Target, the Halanaerobium cell fate regulator YlbF (possibly a single domain): MATVMEYAEDLAEAIVDSQEFQDLREKEEKMVEDEDAKTMLDELNAKYQQAQMMQQNGQQMSDEQKQELQVMEQKMKQNDKIAEFYEAQNHFNQLMNSVNQVITQKLQGQEEDAE

Starting antibody Fv, heavy (HC) and light (LC) chains: VH: QVQLVQSGAEVKKPGSSVKVSCKASGGFEFPLEVGWVRQAPGQGLEWVGSVELMFDDPNYARKFQGRVTITADKSSNIAYMELTSLRFEDTAVYYCARYRDPFFRSLLPGPPVRLEVWGQGTTVTVSS VL: QSALTQPPSASGSPGQSVTISCTGTYNDIGLAYSISWYQQHAGKVPKLMIFENSKRPSGVPDRFSGSKSGNTASLTVSGLQAEDEADYYCSSEDGGSRTRVFGGGTKLTVL

The predicted pose of the binder on its target:
């Protein structure tokens, strides 16, 4: 009978071989290699850090700064590489949630909870 | 400064529906989630659900699946939570809250901007 | 849906430290992307005190600290002051489903 760790290694291999994980890696790679997506992510990160520094200094974003972020969000939503990565991440997260629920249900079932 | 202002108190009959609004006075900024949390009288906090605003991706607690709809209208900066088939146990204060979007957590390293803001709450009373 | 377990009450004298525990399943705590702690004074809206397990929002004193180990998260309030008397809720965000759950809350009394 295989040990718990041997089964865990088999599970990890199955996860890595899954359609969901391979799609996630493919979409992440395409997104990072896309110059428009990379530029938008870098710009969003810079504005995020700027907003954090302003907040720490007791400053508020101007209406113009807020509008710039809204425009950036719209552009990011329209980028196919970012959208495809978002979907792939959701599918992989659903797989992992299902795996975790199997484990959690087995552990909780051992208690025969009577509330 | 951003404020979340919610619609006023509601008194509803069992079996009816309620739609609570939540307006962001500075607009919805950044890739954010708007969530809804309720608190029954004398009880703790209970998460109802949320909507991710960039991709319009709602997510609901299992308890509320099929009875709740959470939406947002970015043009008016208003988020909504609609709860149908109301029961006496749905009597609670309903809060909206604005969270950081977890999708970008791994893509945007460093500490997040403090974006969590809560509305003042909306009392929904279900009685016959 | 999993519940997070908190002690229903905790107490301490001014100047002391109090630690509030939040225990859940592996799915609710161990794998959580973010454990948060909220303070709620009577009749007030909840206020975020700790996010991402141990980080403090701007304006929250450093005497509030959070940690996570295994399936237990902890909030420690050091240098206890009368104003710390409130209800405290832990919350976890599930990394897979983006769902959130709250603990049952802990009433902290400052003696």
């Amino acid at each position: 009978m295989a040990t718990v760790m041997e089964y865990a290694e088999d599970l990890a291999e199955a996860i890595v071989d899954s359609q969901e994980f391979q799609d996630l890696r493919e979409k992440e790679e395409k997104m990072v290699e896309d110059e428009d997506a990379k530029t938008m992510l870098d710009e969003l990160n810079a504005k995020y850090q700027q907003a954090q520094m302003m907040q720490q200094n007791g400053q508020q974003m101007s209406d113009e700064q807020k509008q710039e972020l809204q425009v950036m969000e719209q552009k990011m939503k329209q980028n196919d590489k970012i959208a495809e990565f978002y979907e792939a991440q959701n599918h992989f997260n659903q797989l992992m949630n299902s795996v975790n629920q199997v484990i959690t249900q087995k552990l909780q079932g051992q208690e025969e909870d009577a509330e | 400064q951003v404020q979340l202002v919610q619609s006023g108190a509601e008194v509803k009959k069992p079996g009816s529906s309620v739609k609570v609004s939540c307006k962001a006075s500075g607009g919805f900024e950044f890739p954010l989630e708007v969530g809804w949390v309720r608190q029954a009288p004398g009880q703790g906090l209970e998460w109802v659900g949320s909507v991710e605003l960039m991709f319009d991706d709602p997510n609901y607690a299992r308890k509320f699946q099929g009875r709740v709809t959470i939406t947002a209208d970015k043009s008016s900066n208003i988020a909504y939570m609609e709860l149908t088939s109301l029961r006496f146990e749905d009597t609670a204060v309903y809060y909206c809250a604005r969270y950081r979007d977890p999708f970008f957590r791994s893509l945007l390293p460093g500490p997040p901007v403090r974006l969590e803001v809560w509305g003042q709450g909306t009392t929904v009373t279900v009685s016959s | 849906q999993s519940a997070l377990t908190q002690p229903p009450s905790a107490s301490g004298s001014p100047g002391q430290s109090v630690t509030i525990s939040c225990t859940g399943t592996y799915n609710d705590i161990g794998l959580a992307y973010s454990i948060s702690w909220y303070q709620q004074h009577a009749g007030k809206v909840p206020k975020l005190m700790i996010f991402e397990n141990s980080k403090r929002p701007s304006g929250v004193p450093d005497r509030f600290s959070g940690s996570k180990s295994g399936n237990t998260a902890s909030l420690t309030v050091s240098g206890l002051q009368a104003e710390d008397e409130a209800d405290y809720y832990c919350s976890s965000e599930d990394g897979g489903s983006r769902t959130r759950v709250f603990g049952g809350g802990t009433k902290l009394t400052v003696l």

The site was largely helical. HC CDR1 lay near target Tyr48, CDR2 near Lys77 and Tyr86, and CDR3 across residues including Leu41, Met76 and Phe85, while the LC reached Asn100. Numbering is sequential along each chain, and residues not marked HC or LC belong to the target. All structures and binding outcomes were computed rather than measured. Each mutant was compared with its parent, the best design up to that point.

## Mutant 1

HC G27A/F104I changed a glycine that grazed Gln70 and a phenylalanine resting on Leu41 and Met76. The modeled complex suggested looser binding. No reliable pose emerged, perhaps because isoleucine lacked the ring's reach, although either change could have been responsible.

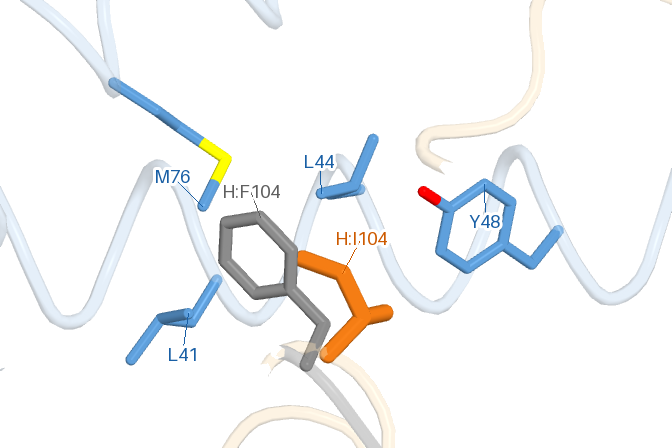
HC F104I (old side chain gray, new orange) with target Leu41, Leu44, Tyr48 and Met76 (blue). In every panel, a dashed line is a polar contact in that particular model; a bond that most other predictions lack is treated as absent in the text.

## Mutant 2

HC F104Y/P109E altered the same phenylalanine and a proline that brushed Asn45 and Gln49. The mutant was predicted to bind less favorably than the parent. Its placement was uncertain; a hydroxyl may have suited the nonpolar patch poorly, or the loop may have needed proline's rigidity.

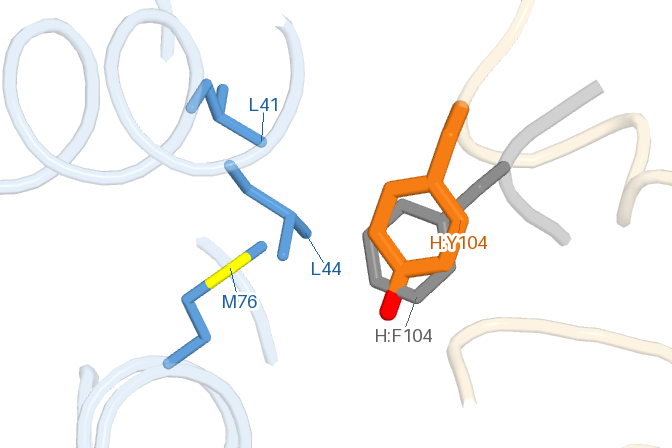
HC F104Y with target Leu41, Leu44 and Met76.

## Mutant 3

HC R114Y with LC R98Y replaced arginines that, respectively, made a backbone hydrogen bond to Gln55 and skimmed Tyr86. The predicted effect on binding was unfavorable. Without a dependable pose, the cause remained unclear.

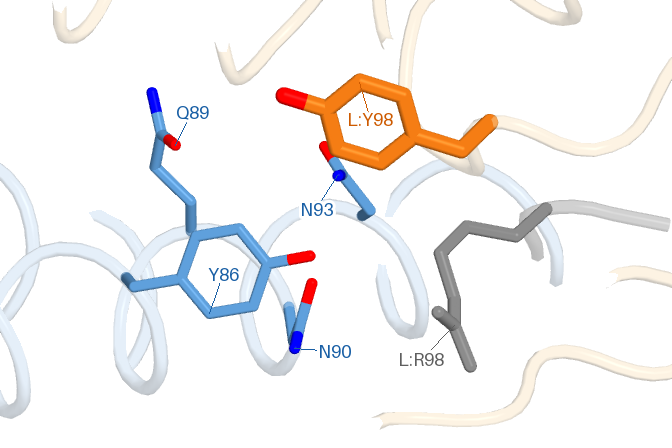
LC R98Y with target Tyr86, Gln89, Asn90 and Asn93.

## Mutant 4

HC G27S/P109L changed residues in marginal contact with Gln70 and with Asn45 and Gln49, respectively. Modeling suggested that the binder lost affinity. It could not be placed confidently, possibly because glycine and proline mattered more for loop shape than for contact.

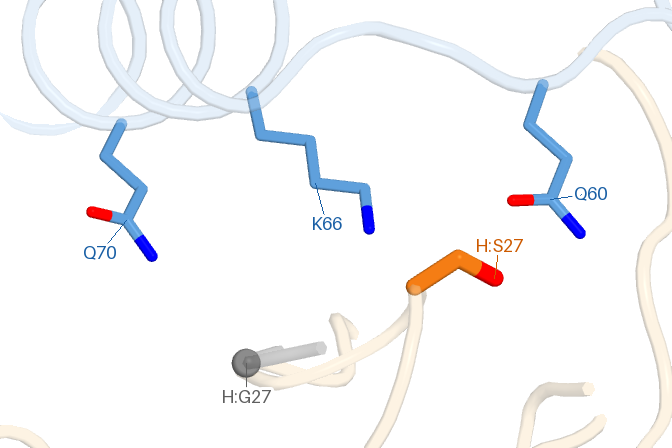
HC G27S, laid onto the parent's pose, with target Gln60, Lys66 and Gln70.

## Mutant 5

HC F30E/L107A replaced a ring lying against Tyr48, Ala51, Met61 and Leu69, and a leucine against Met31 and Phe85. The mutant was predicted to associate less readily than the parent. No convincing pose was found, plausibly because both changes removed hydrophobic surface.

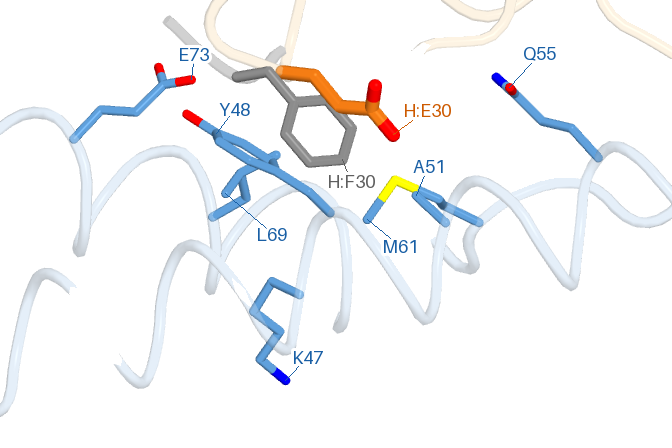
HC F30E with nearby target residues, including Tyr48, Ala51, Met61 and Leu69.

## Mutant 6

HC E52Q with LC G96F changed a glutamate lying on Tyr86 and a glycine that grazed Asn93 and Asn97. The modeled complex suggested tighter binding, and this mutant became the parent. HC Gln52 kept little contact with Tyr86, but LC Phe96 settled on Asn93 and Met96, and LC Tyr26 reached Ile103 and Leu107. The broader nonpolar LC contact may have helped, although neither change was tested alone.

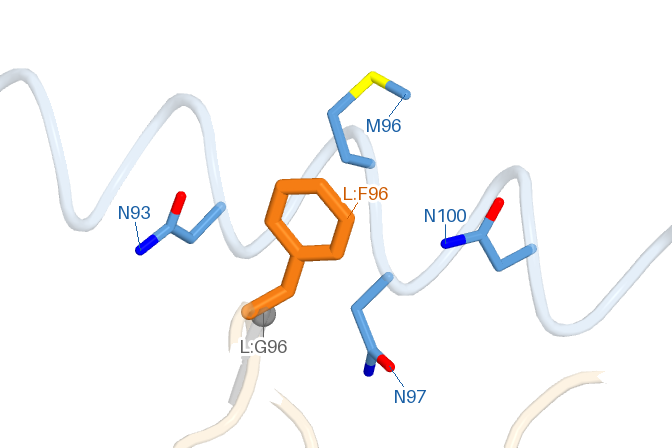
LC G96F with target Asn93, Met96, Asn97 and Asn100.

## Mutant 7

HC R98K with LC L31F altered an arginine at the edge of Gln55 and a leucine against Asn100. The mutant was expected to bind less favorably than the parent. HC Lys98 had no stable contact, LC Phe31 only brushed Asn100, and LC Asn27 lost a backbone hydrogen bond to Thr104. The larger ring may have unsettled LC CDR1.

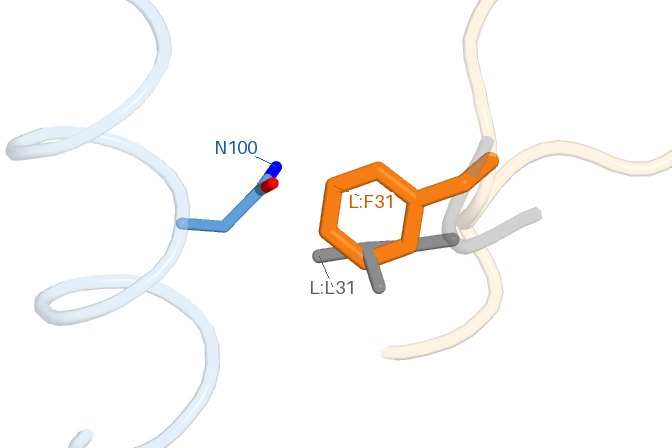
LC L31F with target Asn100.

## Mutant 8

HC P31R with LC F96G replaced a proline now just touching Leu44 and Glu73, and the ring on Asn93 and Met96. The computed effect was unfavorable. HC Arg31 lay on Tyr48 and LC Gly96 made a backbone hydrogen bond to Asn93, which apparently did not offset the lost packing, including that of LC Tyr26 on Ile103.

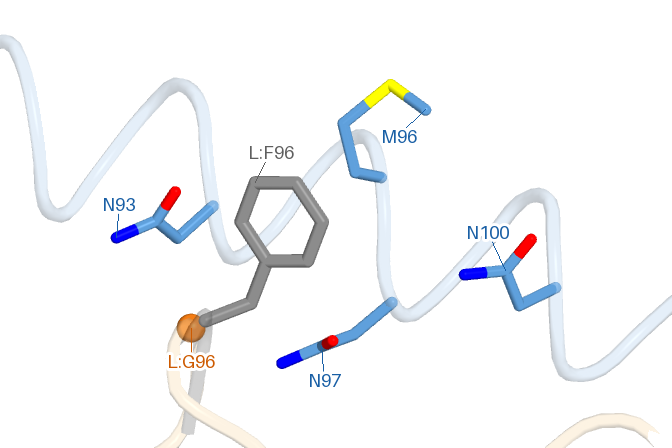
LC F96G with target Asn93, Met96, Asn97 and Asn100.

## Mutant 9

HC F103Y/G110R changed a ring set against Phe85, Tyr86 and Gln89, and a glycine without stable contact. Modeling indicated a loss of affinity. The pose shifted, leaving HC Tyr103 disengaged, HC Arg110 grazing Tyr86, and HC Leu108 off Leu41 and Asn45. The added bulk or polarity may have displaced CDR3.

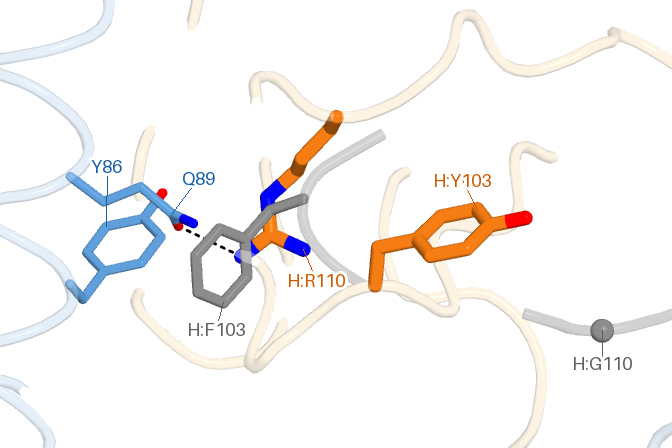
HC F103Y/G110R, with the parent laid onto the new pose, beside target Tyr86 and Gln89.

## Mutant 10

HC L108Y with LC Y26E replaced a leucine on Leu41, Leu44 and Asn45, and a tyrosine on Ile103 and Leu107. The mutant was expected to associate less readily. HC Tyr108 hydrogen-bonded to Asp42, but LC Glu26 disengaged and its neighbors lost Asn100, Thr104 and Gln108. Glutamate was probably a poor match for the aliphatic patch.

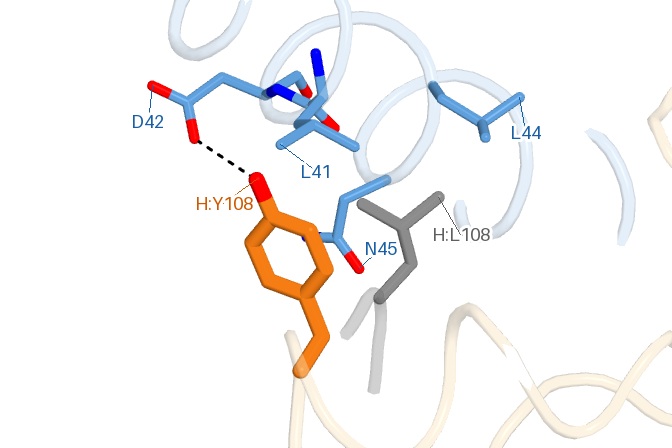
HC L108Y with target Leu41, Asp42, Leu44 and Asn45.

## Mutant 11

HC F103L/L108S shrank the residues covering Phe85, Tyr86 and Gln89, and Leu41, Leu44 and Asn45, respectively. The modeled complex suggested essentially unchanged binding, and the parent was kept. HC Leu103 made only light contacts and HC Ser108 none that lasted. HC Phe104 may have compensated by spreading onto Leu41, Ile82 and Phe85.

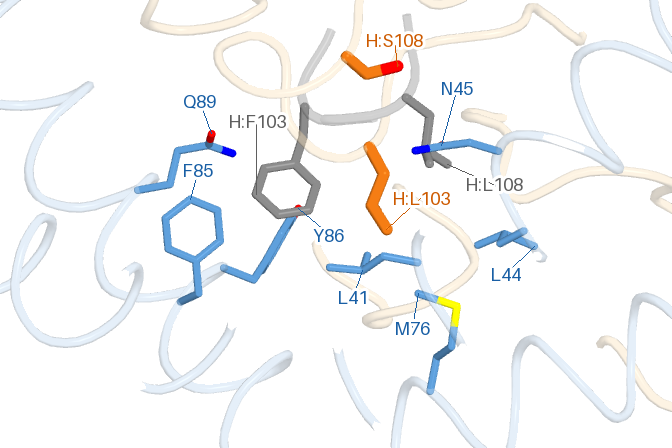
HC F103L/L108S with nearby target residues, including Leu41, Leu44, Phe85 and Tyr86.

## Mutant 12

HC P111L with LC Y33D changed a proline on Gln52 and a tyrosine without stable contact. The mutant was predicted to bind more favorably, and it became the parent. HC Leu111 lay on Tyr48, which HC Phe30 vacated, and HC Pro109 settled on Asn45; LC Asp33 stayed clear of the target. Leucine on the aromatic ring may have helped, although an indirect LC effect was not excluded.

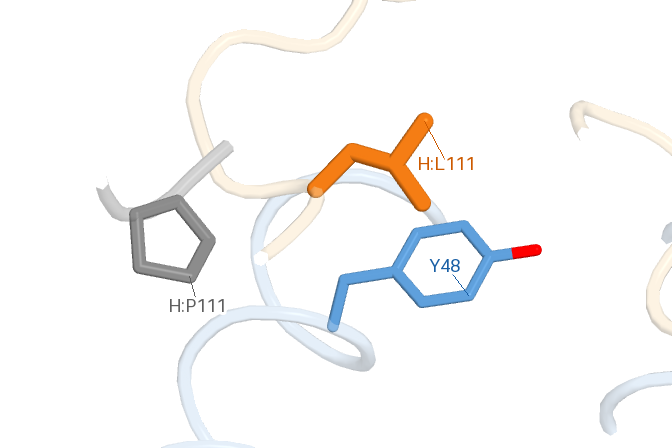
HC P111L, with the parent laid onto the new pose, beside target Tyr48.

## Mutant 13

HC F104L with LC F96L replaced the rings on Met76 and on Asn93 and Met96, respectively. The predicted effect was strongly unfavorable. HC Leu104 only skimmed Met76, LC Leu96 kept Asn93 but not Met96, and LC Tyr26 left Leu107. Reduced packing against the methionines was a plausible cause.

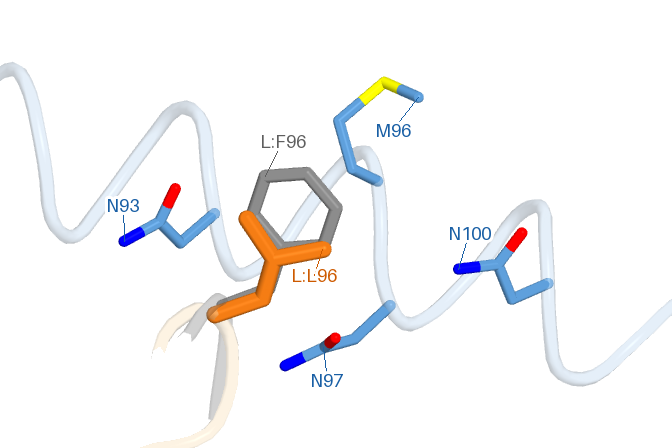
LC F96L with target Asn93, Met96, Asn97 and Asn100.

## Mutant 14

HC F30Y with LC F96L changed a ring now lying on Glu73 and, again, the ring on Asn93 and Met96. Modeling suggested that affinity was retained, and the parent was kept. HC Tyr30 extended to Lys77 and hydrogen-bonded to Gln74, while LC Leu96 held both Asn93 and Met96. This implicated HC F104L in mutant 13, unless the tyrosine masked a cost here.

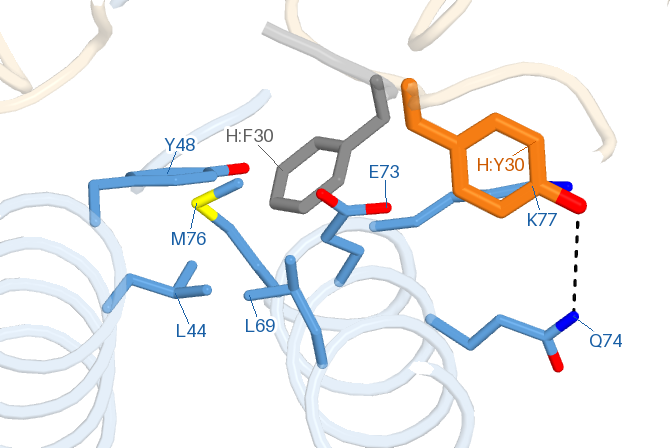
HC F30Y with nearby target residues, including Glu73, Gln74 and Lys77.

## Mutant 15

HC M54L/R114G replaced a methionine on Met76 and Lys77, and an arginine that lay against and hydrogen-bonded to Gln55. The mutant was predicted to associate far less readily. No reliable pose remained; glycine could not supply the side-chain contact and may have made CDR3 too flexible.

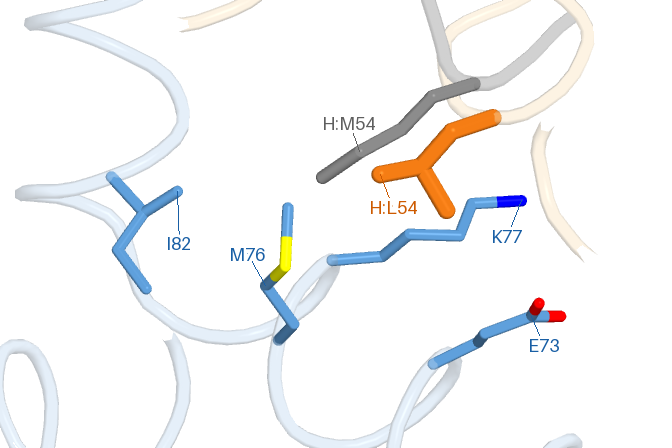
HC M54L with target Glu73, Met76, Lys77 and Ile82.

## Mutant 16

HC P31V/M54L changed a proline now on Tyr48 and the same methionine on Met76 and Lys77. The modeled complex suggested tighter binding, and this mutant became the parent. HC Val31 spanned Tyr48 and Glu73, and HC Leu54 lay along Glu73, Gln74 and Lys77. They made backbone hydrogen bonds to Glu73 and Lys77, respectively, and HC Phe28 added one to Gln70. Replacing proline freed a backbone NH, which may have helped. Leucine's acceptance here pointed to HC R114G as the likelier liability in mutant 15.

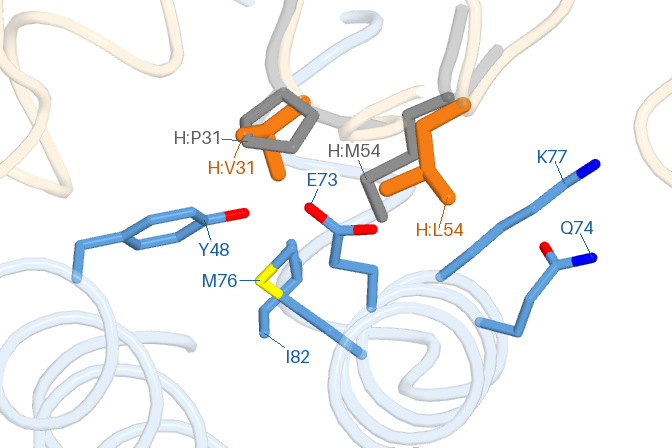
HC P31V/M54L with nearby target residues, including Tyr48, Glu73, Gln74 and Lys77.

## Mutant 17

HC F28L/L115N altered the residue whose backbone bonded to Gln70 and a leucine without stable contact. The mutant's computed binding was less favorable than the parent's. HC Leu28 kept its bond and HC Asn115 stayed disengaged, but HC Val31 lost its bond to Glu73 and HC Arg114 its packing on Gln55. The original side chains may have braced their loops.

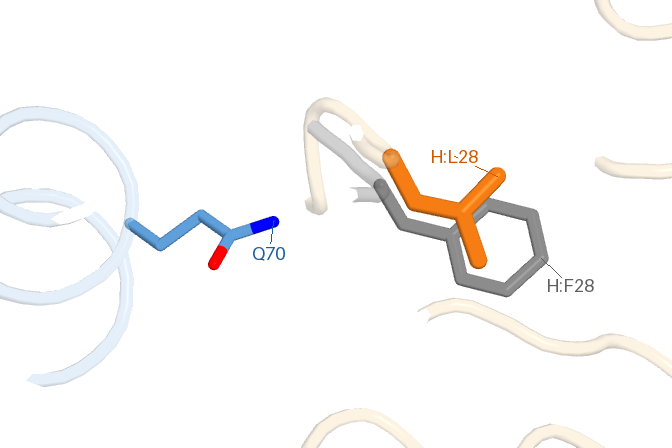
HC F28L with target Gln70.

## Final design and target preferences

Mutant 16 was the best design overall: VH: QVQLVQSGAEVKKPGSSVKVSCKASGGFEFVLEVGWVRQAPGQGLEWVGSVQLLFDDPNYARKFQGRVTITADKSSNIAYMELTSLRFEDTAVYYCARYRDPFFRSLLPGLPVRLEVWGQGTTVTVSS VL: QSALTQPPSASGSPGQSVTISCTGTYNDIGLADSISWYQQHAGKVPKLMIFENSKRPSGVPDRFSGSKSGNTASLTVSGLQAEDEADYYCSSEDGFSRTRVFGGGTKLTVL

It carried HC P31V/E52Q/M54L/P111L and LC Y33D/G96F. Its interface was modeled confidently, and its predicted binding was far better than that of the starting Fv.

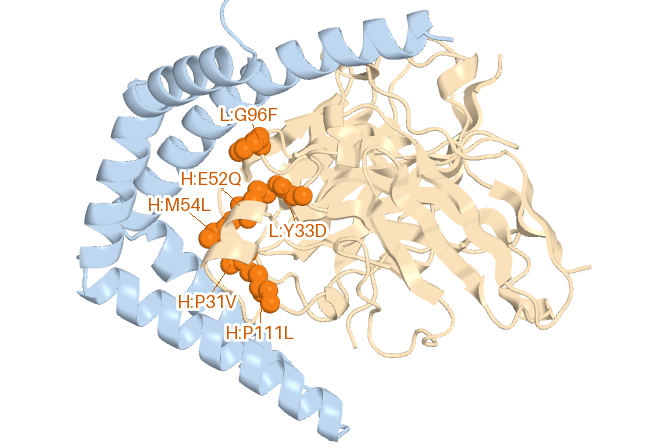
The final complex, with the target pale blue, the binder pale orange and side chains differing from the start as orange spheres.

The predictions favored hydrophobic coverage of the target's helices: phenylalanine at HC 104 on Met76, leucine at HC 111 on Tyr48, and phenylalanine or perhaps leucine at LC 96 on Asn93 and Met96. They also favored valine at HC 31 and leucine at HC 54, with backbone hydrogen bonds along Glu73 to Lys77, and an aromatic ring at HC 30. Polar anchors included HC Arg114 at Gln55 and the unchanged HC Asp57 at Tyr86 and Asn90. HC 103 and 108 tolerated smaller residues together.

Because changes came in pairs, individual assignments remained inferences. On that basis, the predictions argued against replacing HC Phe104 or Arg114, placing glutamate at HC 30 or LC 26, and disturbing likely loop supports such as HC Gly27, Phe28, Pro109, Gly110 and Leu115.